# Substitutions in a nanobody against a Spo0A homolog

The target is the stage 0 sporulation protein A homolog from Eubacteriales: MRILIAEDDYVNRRFLFKFFSQYGDCDMVVNGEEAVQAFMFSVEEKDPYDVVCLDIMMPKLDGLKALKMINSIEKEKQITYENLSKKFVITALDNAKDVQNAFELGCEVYVTKPINTDKLIEVMKKLNLDIDDKK

The starting binder is a nanobody: EVQLVESGGGLVQPGGSLRLSCAASGFTFSSNPMSWVRQAPGKGLEWIGRISSSGSTLYNPSLKSLVTISRDNSKNTLYLQMNSLRAEDTATYYCATSEFGPPFTEGLDYWGQGTTVTVSS

Modelled complex:
Amino acid sequence: MRILIAEDDYVNRRFLFKFFSQYGDCDMVVNGEEAVQAFMFSVEEKDPYDVVCLDIMMPKLDGLKALKMINSIEKEKQITYENLSKKFVITALDNAKDVQNAFELGCEVYVTKPINTDKLIEVMKKLNLDIDDKK
Amino acid sequence: EVQLVESGGGLVQPGGSLRLSCAASGFTFSSNPMSWVRQAPGKGLEWIGRISSSGSTLYNPSLKSLVTISRDNSKNTLYLQMNSLRAEDTATYYCATSEFGPPFTEGLDYWGQGTTVTVSS
Repeated sequence: MRILIAEDDYVNRRFLFKFFSQYGDCDMVVNGEEAVQAFMFSVEEKDPYDVVCLDIMMPKLDGLKALKMINSIEKEKQITYENLSKKFVITALDNAKDVQNAFELGCEVYVTKPINTDKLIEVMKKLNLDIDDKK
Repeated sequence: EVQLVESGGGLVQPGGSLRLSCAASGFTFSSNPMSWVRQAPGKGLEWIGRISSSGSTLYNPSLKSLVTISRDNSKNTLYLQMNSLRAEDTATYYCATSEFGPPFTEGLDYWGQGTTVTVSS
């Protein structure tokens, strides 16, 4: 499983890396521009990310704009529904408008900070991600 | 302390091939993704690619046809194979990493001193 994580805060980035690296290879980026670029490169390698985890509040390009651009890349490359990346949004923003926008953009999971491992495990189980395949 | 030491640079003719090495110490090499970055004289940094701890690669598409990244975890060594070299590939080549996975150039925490490759007839 290939995972892209976009988070500019060092402490959150370390936490997310330690959690997600148990399930696959993780690439970490620190802003939305890098997230879009990494995703595009992965599609051109014909080995796209299976999971994209985005914080909304990032420098240069925010996570909702990055999510929208990633969706556009998937549509332009004609990626089938079953091969679409699964989008997680993990952020401090908790208002209904931001939550609705993320789900309209194809986010499958919206988690508000602060995060703990139990919350992330519960969410991965709800999505039928096989957490018993820990490395 | 993290140490990265590149080697294998030098003068090569156009169309030639070269393999660069990066010797790593001071961290668990087998658990960390590794990156190659280059800088041509008077130019900015250009990310070449990275290799994951499991050996999966991601390349800059403009360079993909010229390069292959590999690693030998038993020797704590990262490699960059370059083929069909051109004058514009003249640069200092760096290996780099971060504490918890390689972002592109903005999040790379540890850099080697670099090894210089000159492509000239």

Residues are numbered sequentially along each chain, not by an antibody scheme. All structures and binding outcomes here are predicted, not measured.

The site on the target centres on a strand running from Asp25 to Val29. On one side lies a helix bearing Tyr10, Arg13, Arg14 and Phe17, and on the other a helix that presents Ala38 and Phe41 among the acidic Glu34, Glu44 and Glu45. The binder's CDR2 and nearby framework meet target Asp25, Asp27, Phe41 and Glu45, while its CDR3 reaches both helices.

## The acidic helix and its neighbours

What happens with isoleucine in place of Phe104 and arginine in place of Glu106, both in the binder's CDR3?

Predicted affinity decreases, so the starting design remains the running best. Phe104 lies against target Glu34, Gln37, Ala38 and Phe41. Glu106, though close to the like charge of target Glu34, makes a hydrogen bond to target Asn31 and a salt bridge to target Lys60. The mutant cannot be placed reliably on the target, so its contacts are unknown, and neither substitution can be blamed alone.

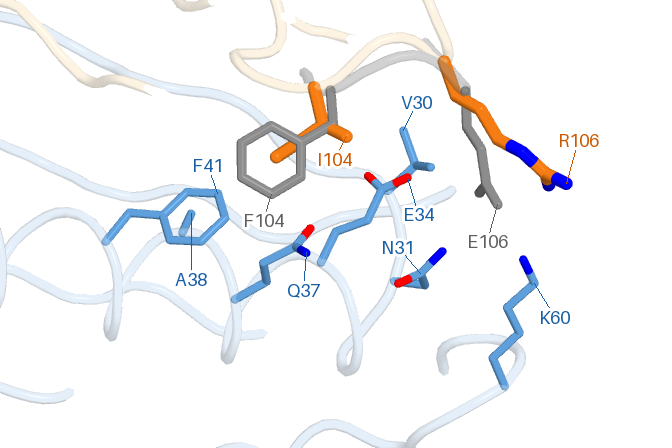
Isoleucine in place of Phe104 and arginine in place of Glu106, with old side chains gray, new ones orange, and target residues including Glu34, Phe41 and Lys60 blue. Dashes in these pictures mark polar contacts in a single prediction; only those that persist from model to model count as bonds in the text.

How does the binder fare with arginine in place of Tyr59, in CDR2?

Predicted affinity increases greatly, and this mutant becomes the running best. Tyrosine holds target Glu45 only through a backbone hydrogen bond. Arginine keeps that bond, rests against the glutamate and forms a salt bridge with it. Binder Lys64 gives up its own pairing with Glu45 for a hydrogen bond to the backbone of target Glu44, and binder Ser56 gains hydrogen bonds to target Arg2 and Asp47. A long, positive side chain seems to suit this acidic patch and to help seat the neighbouring loop.

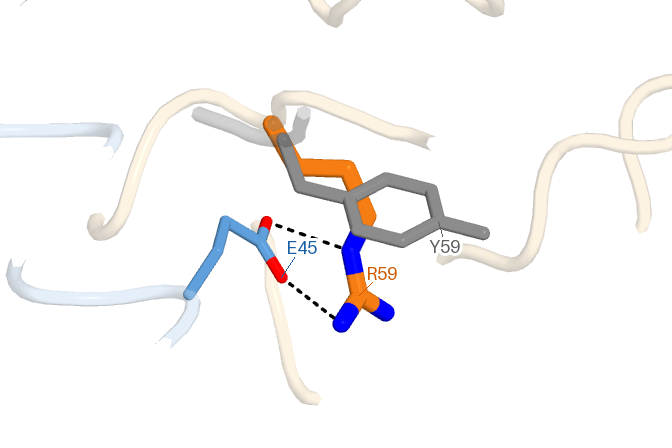
Arginine in place of Tyr59, beside target Glu45.

What about tyrosine in place of Arg50, in CDR2, together with methionine in place of Glu106?

The pair decreases predicted affinity and is set aside. Tyrosine touches target Asp27 and hydrogen-bonds to it, but cannot reproduce arginine's salt bridge. Methionine finds no lasting partner where glutamate had target Asn31 and Lys60. Hydrogen bonds also shift around binder Ser56 and Thr57. Losing the charge pairs is a plausible cause, though the cost cannot be divided between the substitutions.

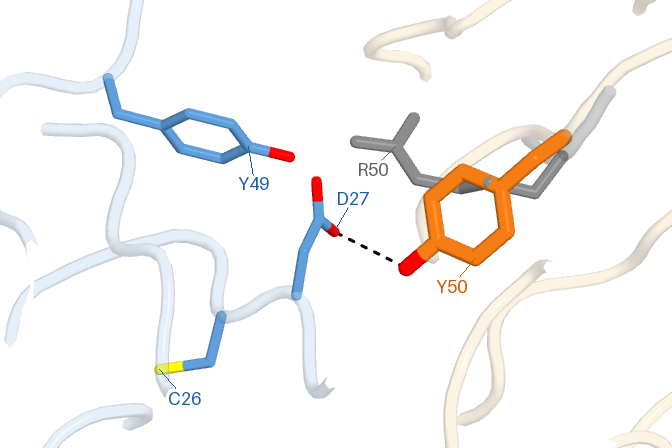
Tyrosine in place of Arg50, with target Cys26, Asp27 and Tyr49.

What does leucine in place of Arg59 do to the running best?

It brings a large decrease in predicted affinity. Leucine retains both the backbone hydrogen bond and the packing against target Glu45, but the salt bridge goes, as do the bonds from binder Ser56 to target Arg2 and Asp47. Nonpolar contact apparently cannot stand in for charge here, and arginine stays.

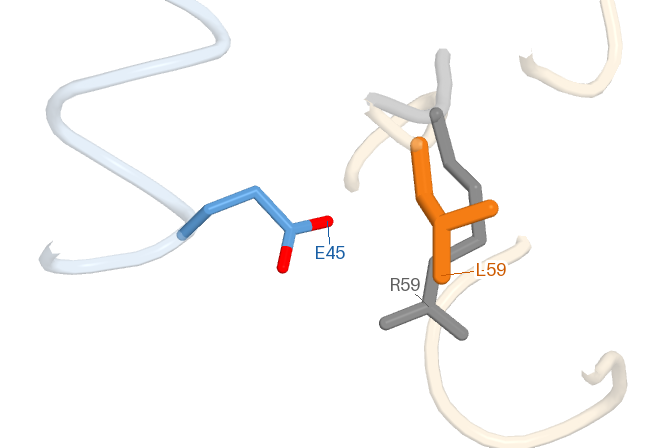
Leucine in place of Arg59, next to target Glu45.

How does tyrosine in place of Glu106 fare as a single substitution?

Predicted affinity decreases, and glutamate is kept. Tyrosine removes the like-charge encounter with target Glu34, but only grazes that residue and loses the links to target Asn31 and Lys60. Those polar interactions appear to be worth more than any relief from repulsion.

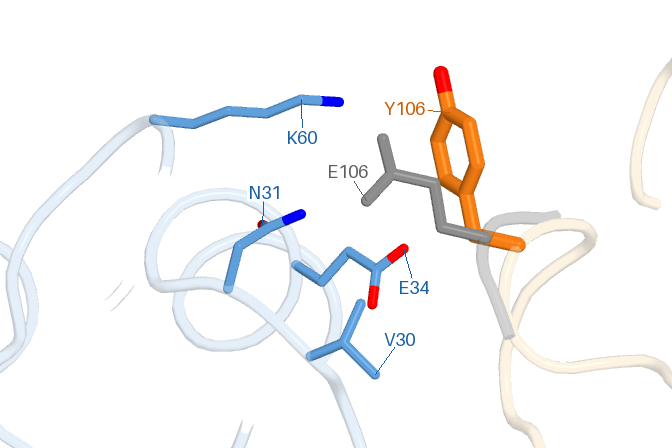
Tyrosine in place of Glu106, with target Val30, Asn31, Glu34 and Lys60.

## The flanking helices and the strand between them

What follows from glycine in place of Phe100, in CDR3?

Predicted affinity is essentially unchanged, and the running best stands. The phenyl ring lies against target Tyr10, Arg14 and Phe17, whereas glycine only brushes this area. However, binder Pro33 now meets target Phe17, and binder Glu99 gains packing and a salt bridge with target Arg14. These new contacts may make up for the missing ring.

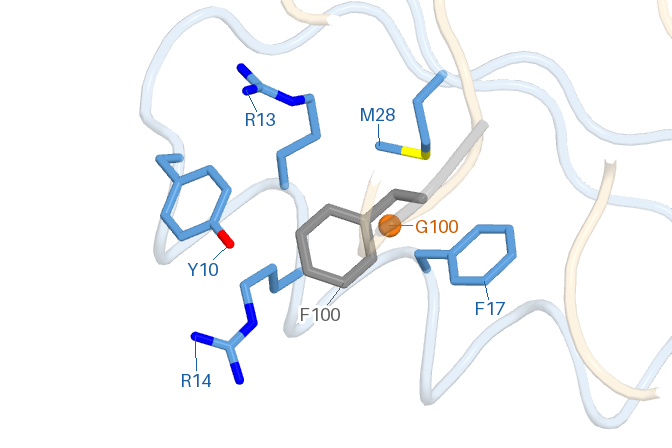
Glycine in place of Phe100, with target Tyr10, Arg13, Arg14, Phe17 and Met28.

What is the effect of glycine in place of Ser53, in CDR2?

Predicted affinity holds about level, so the substitution is not carried forward. Serine hardly reaches target Asp25, and glycine has no consistent contact at all. There seems to be little here to lose.

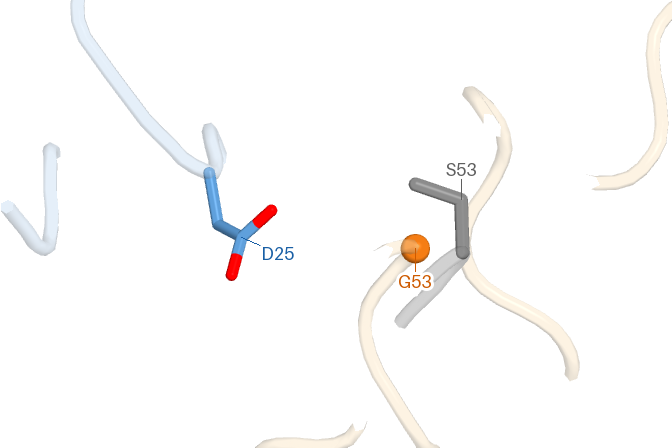
Glycine in place of Ser53, near target Asp25.

What comes of glutamine in place of Phe100 combined with tyrosine in place of Pro103, both in CDR3?

This mutant shows decreased predicted affinity and is dropped. Glutamine still lies against target Tyr10 and Arg14, losing Phe17 but adding a hydrogen bond to Arg13. Where proline only skims the target strand, tyrosine rests on Asp27 and hydrogen-bonds to target Tyr49. These contacts look reasonable and do not explain the decrease, nor can either substitution be singled out.

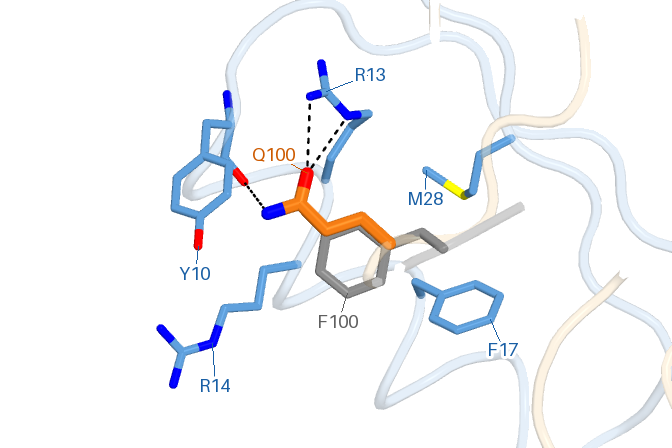
Glutamine in place of Phe100, with target Tyr10, Arg13, Arg14, Phe17 and Met28.

How does the binder respond to alanine in place of Arg59?

Predicted affinity decreases sharply, and arginine is retained. Alanine keeps only the backbone hydrogen bond to target Glu45, and binder Ser56 again loses target Arg2 and Asp47. Tyrosine, leucine and alanine all make that backbone bond, yet all fall far short of arginine. Its advantage therefore probably lies in the salt bridge and the Ser56 bonds that accompany it.

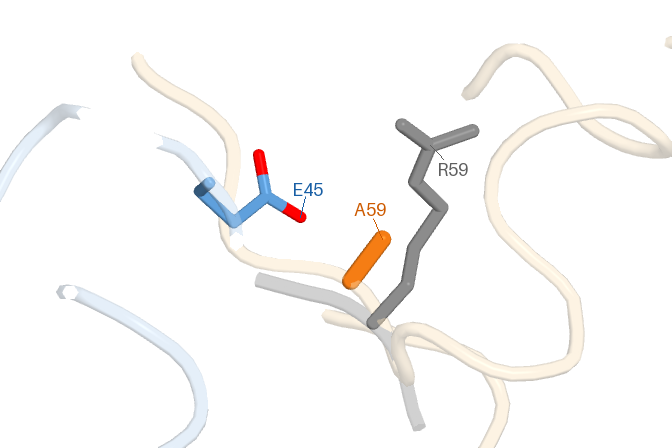
Alanine in place of Arg59, beside target Glu45.

## CDR3 and the target strand

What happens when glycine in place of Phe100 is paired with threonine in place of Pro102?

Predicted affinity increases, and both substitutions enter the running best. Gly100 again makes only glancing contact. Threonine lies against target Met28, where proline lay against Val29, and binder Gly101 gains a backbone-to-backbone hydrogen bond with Met28. Binder Glu99 also forms a salt bridge with target Arg14.

Because glycine alone makes little difference, the gain appears to need the substitution at 102, although it may need both. Proline restricts the backbone, so replacing it may let the loop settle along the edge of the target strand.

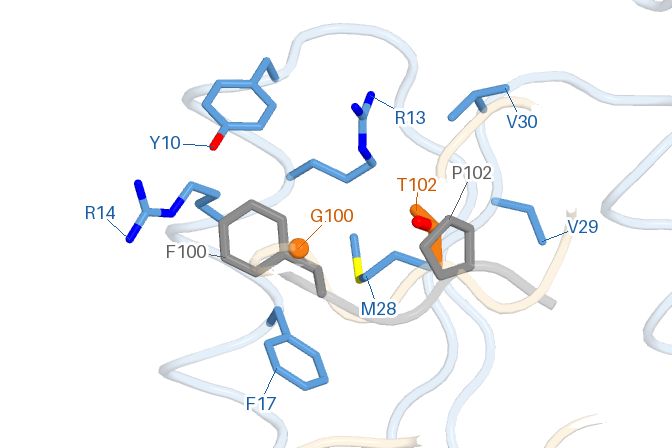
Glycine in place of Phe100 and threonine in place of Pro102, with target residues including Arg14, Phe17, Met28 and Val29.

On this new background, what does isoleucine in place of Pro103 do?

It increases predicted affinity and is carried forward. Proline now rests on target Asp27; isoleucine covers both Asp27 and Val29 and adds a backbone-to-backbone hydrogen bond with Met28. Unlike proline, it has an amide hydrogen to donate, and its branched side chain favors an extended backbone, both of which probably suit pairing with a strand. Binder Pro33, Arg50 and Thr102 also gain packing against target Phe17, Asp27 and Arg13, respectively, although binder Glu99 loses its salt bridge.

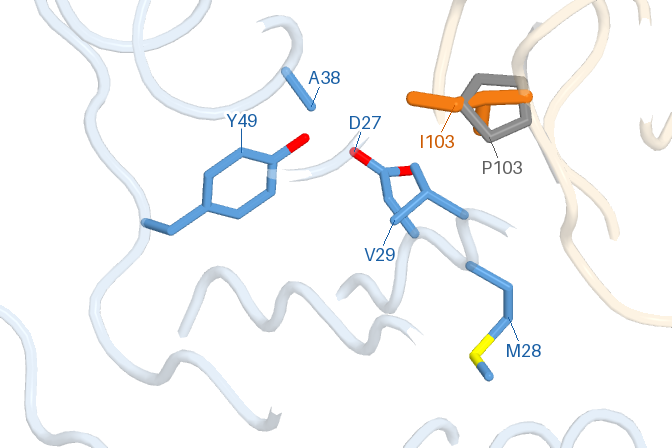
Isoleucine in place of Pro103, with target Asp27, Met28, Val29, Ala38 and Tyr49.

What is the result of leucine in place of Gly101, in the same loop?

The result is a decrease in predicted affinity, so glycine stays. Leucine reaches target Phe17, but this position's backbone bond with target Met28 disappears. Binder Pro33 loses Phe17, binder Arg50 loses its packing against target Asp27, and binder Ser56 loses target Asp47. New backbone hydrogen bonds from binder Glu99 and Gly100 to target Arg14 and Arg13 evidently do not compensate. The added bulk may pull the loop out of line with the strand.

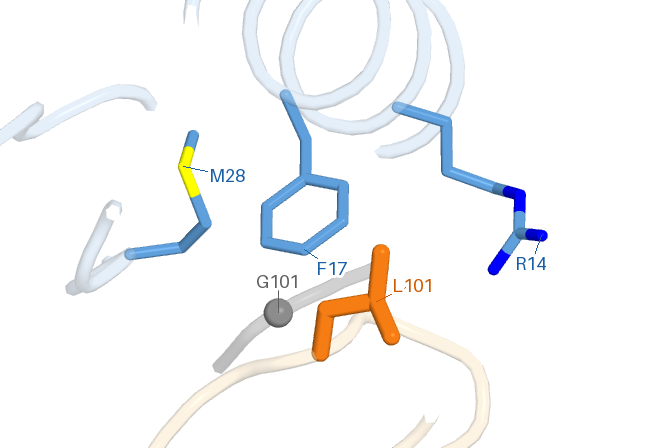
Leucine in place of Gly101, with target Arg14, Phe17 and Met28.

## Side chains facing target Phe41, Arg13 and Asp27

How does isoleucine in place of Leu58, in CDR2, compare with the running best?

Predicted affinity is much the same, and leucine is kept. Both isomers sit against target Phe41 and Ser42. Isoleucine also reaches target Glu45, while binder Arg59 loses its packing there and binder Ser53 gains a hydrogen bond to target Asp25. Either hydrophobic shape seems able to cover this patch.

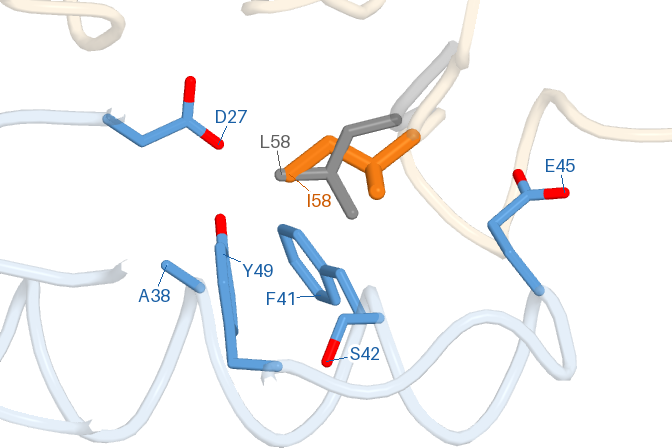
Isoleucine in place of Leu58, with target residues including Phe41, Ser42 and Glu45.

What about serine in place of Thr102, in CDR3?

There is no appreciable change in predicted affinity, and threonine remains. Serine trades threonine's packing against target Arg13 and Met28 for a hydrogen bond to Arg13, and binder Arg50 loses its packing against target Asp27. The methyl group appears dispensable, which fits the idea that backbone freedom matters more at this position.

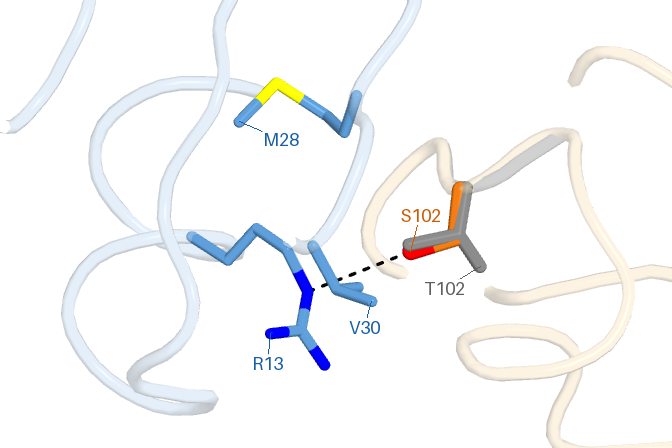
Serine in place of Thr102, with target Arg13, Met28 and Val30.

What happens with glutamine in place of Arg50, in CDR2?

Predicted affinity decreases, leaving the running best as it is. A neutral hydrogen bond replaces arginine's packing and salt bridge with target Asp27, and binder Ser56 moves from target Arg2 and Asp47 to Asp25. Together with the earlier mutant carrying tyrosine here, this suggests that Asp27 is better served by a positive charge than by a merely polar partner.

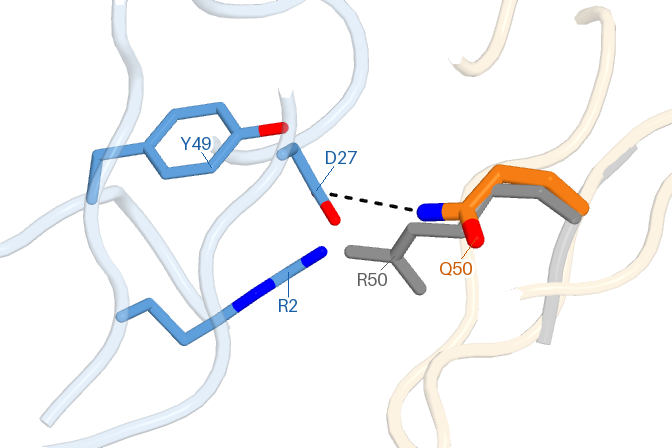
Glutamine in place of Arg50, with target Arg2, Asp27 and Tyr49.

## The whole interface

The best design overall has this sequence: EVQLVESGGGLVQPGGSLRLSCAASGFTFSSNPMSWVRQAPGKGLEWIGRISSSGSTLRNPSLKSLVTISRDNSKNTLYLQMNSLRAEDTATYYCATSEGGTIFTEGLDYWGQGTTVTVSS

It carries arginine in place of Tyr59, glycine in place of Phe100, threonine in place of Pro102 and isoleucine in place of Pro103. Its predicted affinity is far higher than that of the starting design, and its interface is modelled with confidence.

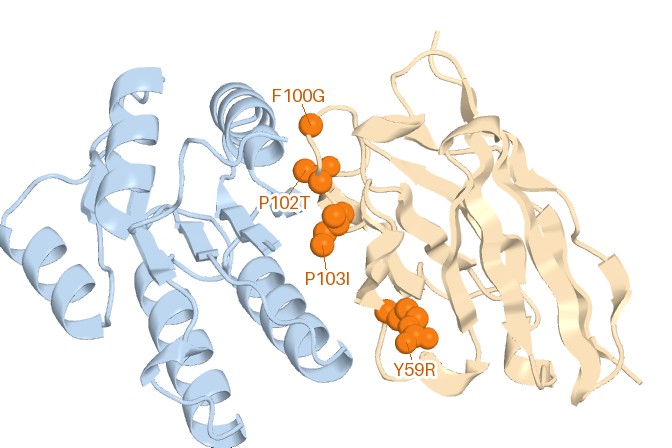
The final complex, with the target pale blue, the binder pale orange and the side chains that differ from the start shown as orange spheres.

The predictions favor a binder that answers this target's charges: Arg59 for target Glu45, Arg50 for target Asp27, and Glu106 for target Lys60 and Asn31. They also favor a CDR3 whose backbone pairs with target Met28, with glycine at 101, threonine or serine at 102, and isoleucine at 103. Target Phe41 stays covered by binder Trp47, Pro61, Phe104 and either leucine or isoleucine at 58, although only position 58 is tested by itself. The binder's side chains at 53 and 100 can be removed at little predicted cost.

The predictions weigh against uncharged residues at binder positions 50, 106 and especially 59, against prolines at 102 and 103, and against bulk at 101 that gains a side-chain contact at the expense of the backbone pairing.